The starting design is a nanobody modelled against the epsilon subunit of F0F1 ATP synthase from Nitrosophilus. It runs its CDR3 loop alongside a target strand, with CDR2 resting on a neighboring hydrophobic patch.

Target sequence: MKSLFDLIIISPTKKLIIKDIEFFRGEDESGTFGILAHHIEFLTILTRSIGIIKKDGKEQYIALNKGILRFNDNKLFITTREFIISDKLEMLKDIIDKKFKKIEEQEKVFRHNIQKLEKEFIKKVIKMEKELE

Starting nanobody: QVQLQESGGGLVQAGGSLRLSCAVSGSSVSDYSMDWYRQAPGKQRELVASLLPSGTTLYADSVKGRFTITRDNAKNTVYLQMNSLKPEDTAVYYCHAQAPIEDLDSPPEEYWGQGTQVTVSS

In silico complex, binder last:
Amino acid sequence: MKSLFDLIIISPTKKLIIKDIEFFRGEDESGTFGILAHHIEFLTILTRSIGIIKKDGKEQYIALNKGILRFNDNKLFITTREFIISDKLEMLKDIIDKKFKKIEEQEKVFRHNIQKLEKEFIKKVIKMEKELE
Amino acid sequence: QVQLQESGGGLVQAGGSLRLSCAVSGSSVSDYSMDWYRQAPGKQRELVASLLPSGTTLYADSVKGRFTITRDNAKNTVYLQMNSLKPEDTAVYYCHAQAPIEDLDSPPEEYWGQGTQVTVSS
Repeated sequence: MKSLFDLIIISPTKKLIIKDIEFFRGEDESGTFGILAHHIEFLTILTRSIGIIKKDGKEQYIALNKGILRFNDNKLFITTREFIISDKLEMLKDIIDKKFKKIEEQEKVFRHNIQKLEKEFIKKVIKMEKELE
Repeated sequence: QVQLQESGGGLVQAGGSLRLSCAVSGSSVSDYSMDWYRQAPGKQRELVASLLPSGTTLYADSVKGRFTITRDNAKNTVYLQMNSLKPEDTAVYYCHAQAPIEDLDSPPEEYWGQGTQVTVSS
């Protein structure tokens, strides 16, 4: 008899509920980990990576564009920027390399530019304060 | 055949409130994740709120604390109470039902309403 749990995957544009999965394998910054039914409470940050969902003796892959994974009450919740489930591993590798990586690079440039503008503003305020002393 | 019919949309001033309704026929609301999505012109449709079969609620960050999803099993109806409305909430709102997946080889069973317009004026 197999012990089972439910998986709920949420992104800003879609949600999926998968009943009675056998295990989930994911990746965080510490490496690969696995979740089985009745696992202790667990919270981690997922990398941009490919996970594995096992259900009814079959494995499927899930491409994840980072996210938060929380396990409690025998349910697995994943909140992610984007996810795609397929039995075609090579297709998901392409999606990670081409789609997810491109979005991350655009965000990185944007954050850098904002941080640079903030640093210049702070320098001007400090200079003005010194001139008033 | 499962059918979803939204109502309660309209024009409202910023800061105001609206309650959307989604009447479900052909099946019980308790068998599905009942969701509200919205789509503004030129934007991708986004998940606003979900009420899972377990009773768990989920909300987009942009609406947390302002919107509340509920259901009334006796009326087979799902509601979205929208308070403190902002012009950014202007969109077509869609009711959505999604059965939990029992078989990964099958497409998810899901149904969409036709949508109801919500317009929030400044």

Numbering is sequential along each chain, with no antibody scheme. Binder Ile101 pairs backbones with target Ile17 and Lys19, while binder Ser33, Asp35 and Gln98 surround target Lys15. Every structure here, and every gain, loss or tie, is a computational estimate, not a measurement.

Each candidate makes swaps in the binder, starting from the template, the best design so far.

## Candidate 1: positions 101 and 102

Is there any binding benefit from Ile101 to Leu with Glu102 to Leu?

Result: No predicted benefit or harm, so the template stays. Leu101 keeps the backbone pairing and the packing on target Leu16 and Ile18. Leu102 still leans on target Lys19 and removes a negative charge near target Asp20, but binder Gln98 loses touch with target Leu16.

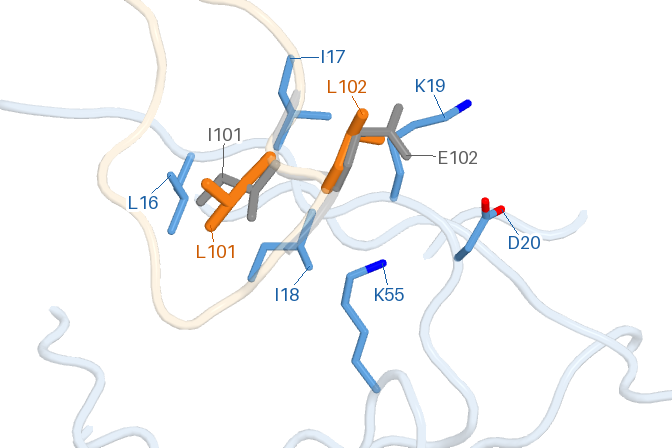
Ile101 to Leu and Glu102 to Leu beside target Leu16 through Asp20 and Lys55, with old side chains gray, new ones orange and target residues blue. Each close-up shows one of several predicted models, with close polar atoms joined by dashes; the description keeps to bonds found in a majority of the models.

## Candidate 2: positions 33 and 58

Are Ser33 to Phe and Leu58 to Tyr a help, a hindrance or neither?

Result: A large predicted hindrance, and neither is kept. Ser33 hydrogen-bonds to target Lys15, and Leu58 rests on target Ile10. The candidate has no reliable pose to inspect, but phenylalanine cannot make that hydrogen bond and may crowd the lysine.

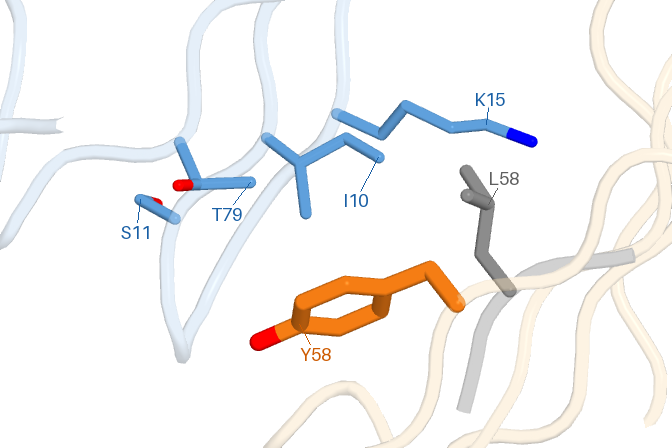
Leu58 to Tyr near target Ile10, Ser11, Lys15 and Thr79.

## Candidate 3: positions 52 and 105

Is Leu52 to Trp with Asp105 to Lys deleterious?

Result: Yes, severely, by prediction; the template stands. Leu52 nestles among target Ile8, Lys15, Ile17 and Phe77, and Asp105 forms a salt bridge with target Lys58. No convincing complex emerges. Tryptophan may be too large, or the new lysine may repel Lys58.

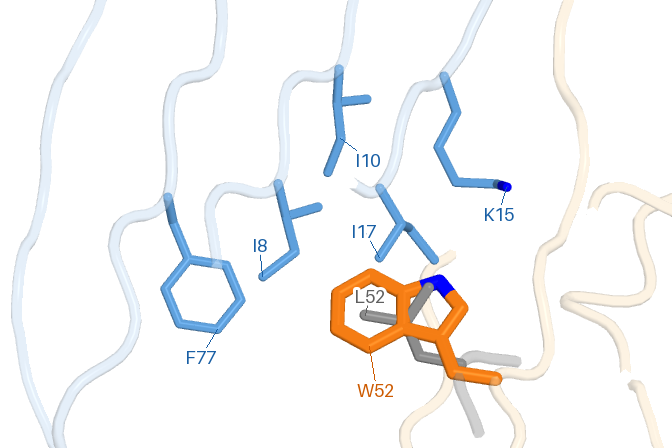
Leu52 to Trp among target Ile8, Ile10, Lys15, Ile17 and Phe77.

## Candidate 4: positions 58 and 102

Do Leu58 to Phe and Glu102 to Tyr make the nanobody bind better?

Result: Yes, predicted binding goes up, and this becomes the template. Phe58 keeps the contact with target Ile10 and reaches target Phe77 too. Tyr102 preserves the packing on target Lys19 and the backbone hydrogen bond to target Lys55, without a like charge beside Asp20. Candidate 1 sheds that charge with no net gain, so the added aromatic surface may matter, though neither ring can claim the credit alone.

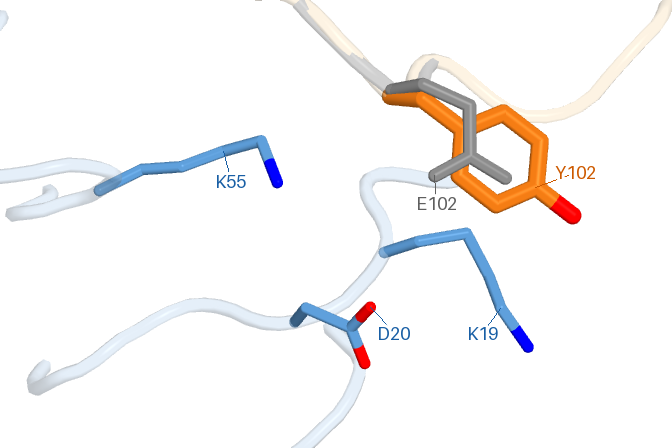
Glu102 to Tyr beside target Lys19, Asp20 and Lys55.

## Candidate 5: positions 100 and 104

Would Pro100 to Val with Leu104 to Trp hurt how the binder sticks?

Result: Yes, it is predicted to hurt badly, and both are dropped. Pro100 lies against target Ile17 and Lys19, and Leu104 against target Ile18, Lys55 and Gln60. The candidate finds no dependable placement, perhaps because the loop needs proline's rigidity or cannot accommodate tryptophan.

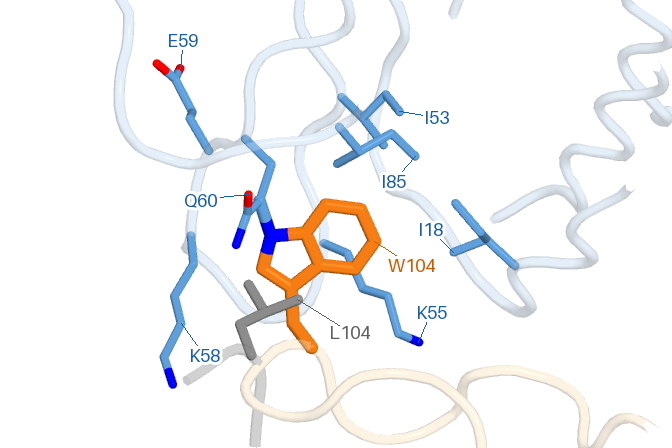
Leu104 to Trp near target Ile18, Lys55, Lys58 and Gln60.

## Candidate 6: positions 54 and 103

What is the verdict on Ser54 to Trp with Asp103 to Pro?

Result: Beneficial in the prediction, and both enter the template. Ser54 only grazes target Lys75, whereas Trp54 covers Ile8, Ile17 and Lys75. Asp103 only brushes target Lys55, whereas Pro103 sits against Ile18, Ile21 and Lys55.

Binder Leu104 shifts from target Ile18 and Lys55 toward Lys58, and binder Tyr102 trades its bond to Lys55 for packing on target Asp20. Burying more nonpolar surface plausibly explains the gain.

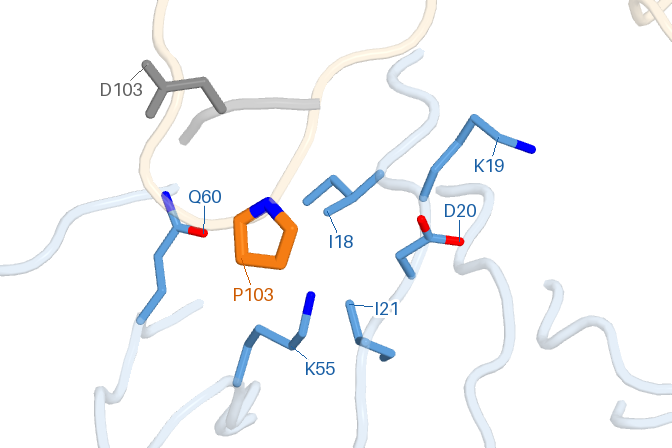
Asp103 to Pro near target Ile18, Ile21 and Lys55, with the old binder laid onto the new pose.

## Candidate 7: positions 52 and 103

Is there anything to gain from Leu52 to Phe with Pro103 to Thr?

Result: No computed gain or loss to speak of, so the template remains. Leu52 now rests only on target Ile8, and Phe52 adds Lys15, Ile17 and Phe77. Thr103 gives up proline's packing and merely skims target Lys55 and Asp56. The swaps may offset each other, or both may matter little.

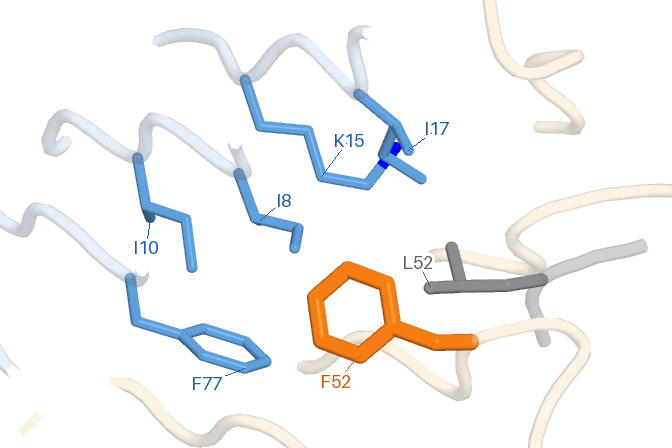
Leu52 to Phe among target Ile8, Ile10, Lys15, Ile17 and Phe77.

## Candidate 8: positions 35 and 101

Do Asp35 to Gln and Ile101 to Asp help, hinder or do neither?

Result: They are predicted to hinder greatly, and are left behind. Glutamine cannot replace Asp35's salt bridge with target Lys15, and Asp101 would put a charge where isoleucine meets target Leu16 and Ile18. Either could explain why no trustworthy pose appears.

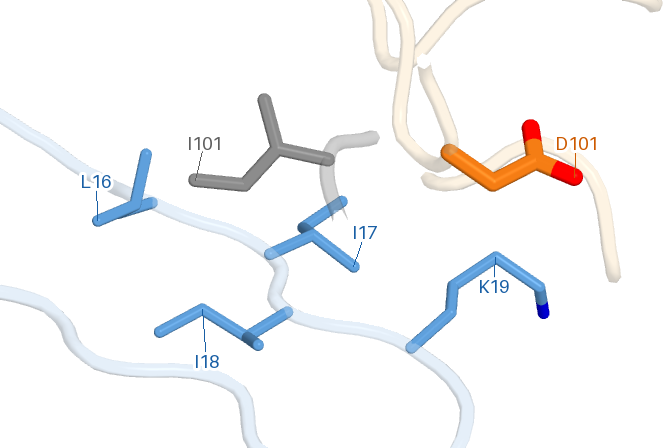
Ile101 to Asp beside target Leu16 through Lys19, with the variant laid onto the earlier design's pose.

## Candidate 9: positions 103 and 104

Is Pro103 to Glu with Leu104 to Gln deleterious?

Result: Yes, predicted binding is weaker, and the template holds. Glu103 loses proline's contacts with target Ile18 and Ile21 and scarcely meets Lys55. Gln104 still lies against target Lys58 and Gln60, but lacks Leu104's backbone hydrogen bond to Gln60. This stretch may suffer from becoming more polar.

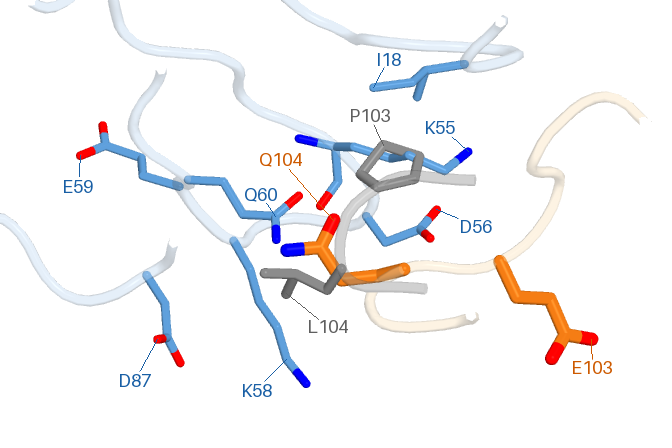
Pro103 to Glu and Leu104 to Gln near target Ile18, Lys55, Lys58 and Gln60.

## Candidate 10: positions 100 and 103

Do Pro100 to Arg and Pro103 to Asp improve binding?

Result: No, predicted binding is far worse, and neither is adopted. Arg100 still touches target Ile17 and Lys19, but brings a positive charge close to that lysine. Asp103 loses the packing on target Ile18 and Ile21. Repulsion and a looser loop may outweigh the restored salt bridge between binder Asp105 and target Lys58.

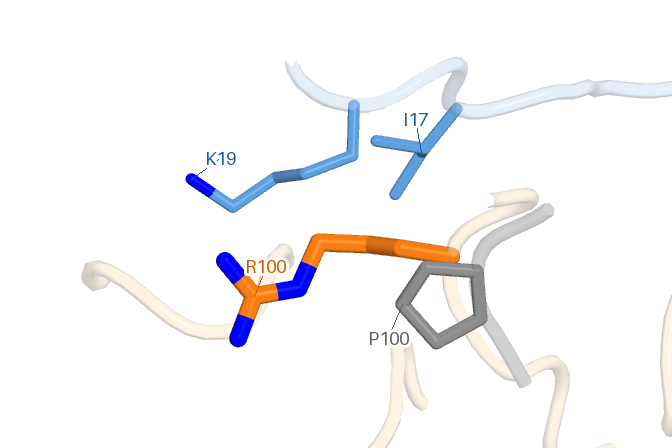
Pro100 to Arg beside target Ile17 and Lys19.

## Candidate 11: positions 103 and 105

Would Pro103 to Ser with Asp105 to Ser hurt?

Result: No, the model suggests no real effect, and the template is unchanged. Asp105 only grazes target Gln60 in the template, so little is lost when Ser105 makes no lasting contact. Ser103 forfeits proline's packing, but binder Leu104 returns to target Ile18 and Lys55, which may compensate. Proline at 103 is apparently not essential.

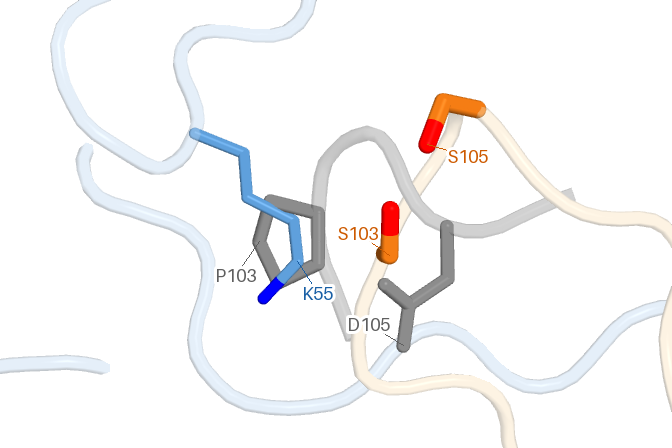
Pro103 to Ser and Asp105 to Ser with target Lys55, the old binder laid onto the new pose.

## Candidate 12: positions 54 and 102

What is the verdict on Trp54 to Gly with Tyr102 to Asp?

Result: Strongly detrimental by prediction, with no credible pose, so both are discarded. Glycine removes the ring covering target Ile8, Ile17 and Lys75. Aspartate replaces the ring lying on target Lys19 and Asp20, and would likely repel the latter.

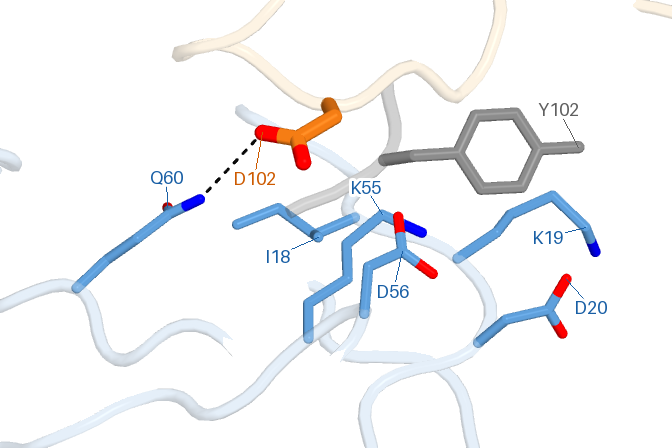
Tyr102 to Asp near target Lys19, Asp20 and Lys55.

## Candidate 13: positions 33 and 104

Does any benefit come from Ser33 to Ile with Leu104 to Val?

Result: None; the pair is a major predicted liability and is set aside. Isoleucine lacks the hydroxyl that bonds to target Lys15, and the shorter valine may fit poorly against target Lys58 and Gln60. With the pose uncertain, both explanations are inferences.

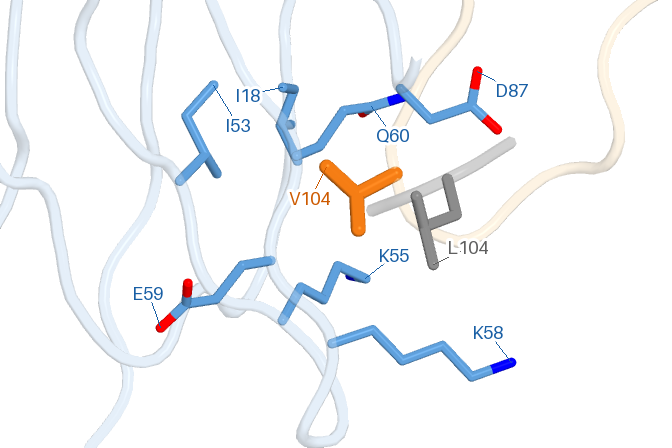
Leu104 to Val near target Ile18, Lys55, Lys58 and Gln60.

## Candidate 14: positions 98 and 102

Is Gln98 to Trp with Tyr102 to Val a help, a hindrance or neither?

Result: A severe computed hindrance, so the template stays. Gln98 hydrogen-bonds to both the backbone and side chain of target Lys15, which tryptophan is unlikely to reproduce. Valine offers target Lys19 and Asp20 less surface than tyrosine does. The model cannot place this candidate reliably.

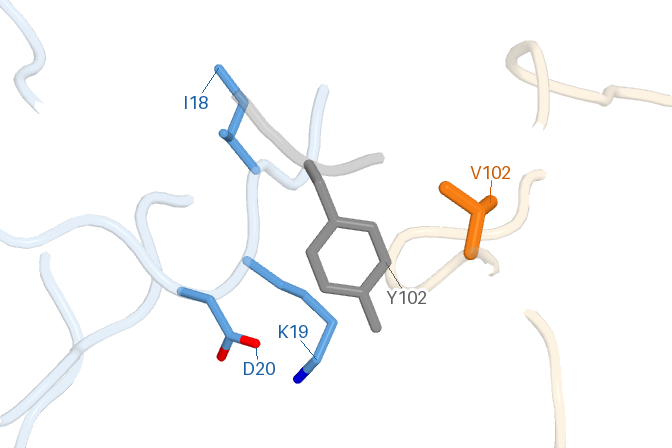
Tyr102 to Val beside target Ile18, Lys19 and Asp20, with the variant laid onto the earlier design's pose.

## Candidate 15: positions 33 and 53

Is Ser33 to Thr with Pro53 to Ala deleterious?

Result: Yes, heavily so in the prediction, and neither is kept. No well-defined pose emerges, which the contacts do not readily explain: threonine retains a hydroxyl for target Lys15, and Pro53 only brushes target Ile17. The extra methyl may crowd the lysine, or CDR2 may need proline for its shape.

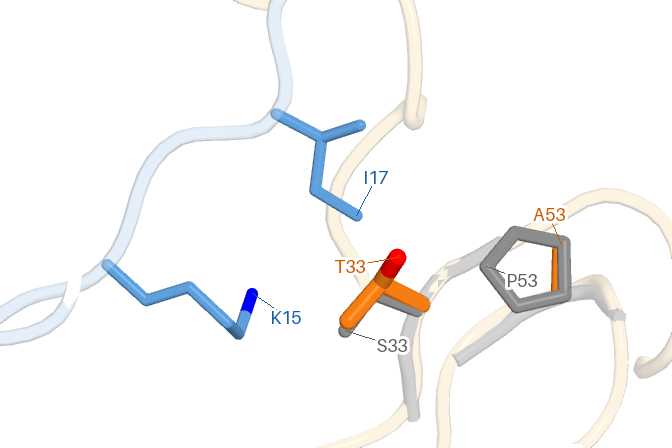
Ser33 to Thr and Pro53 to Ala near target Lys15 and Ile17, with the variant laid onto the earlier design's pose.

## What the target wants

The best design is candidate 6, carrying Ser54 to Trp, Leu58 to Phe, Glu102 to Tyr and Asp103 to Pro. It is predicted to bind far better than the start, with a confidently modelled interface.

Final nanobody: QVQLQESGGGLVQAGGSLRLSCAVSGSSVSDYSMDWYRQAPGKQRELVASLLPWGTTFYADSVKGRFTITRDNAKNTVYLQMNSLKPEDTAVYYCHAQAPIYPLDSPPEEYWGQGTQVTVSS

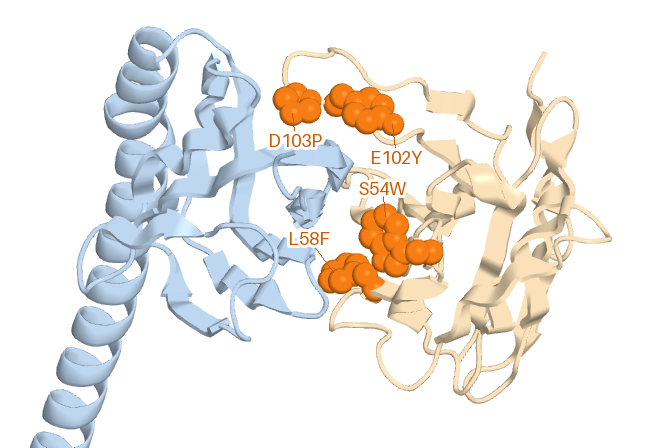
The whole final complex, with the target pale blue, the binder pale orange and side chains that differ from the start as orange spheres.

Because swaps come in pairs, the lessons for single positions are tentative. The predictions favor keeping binder Ser33, Asp35 and Gln98 as polar partners for target Lys15. They also favor Pro100 followed by isoleucine or leucine at 101, which pairs with the target strand and covers its Leu16 and Ile18.

On the target patch of Ile8, Ile10, Ile17 and Phe77, they favor leucine or phenylalanine at binder position 52, with Trp54 and Phe58. In CDR3, they favor Tyr102 against target Lys19 and Asp20, proline or a small neutral residue at 103, and Leu104.

They argue against replacing binder Ser33, disturbing the other partners of target Lys15, putting a positive charge at binder position 100, or placing acidic side chains at 101 to 103.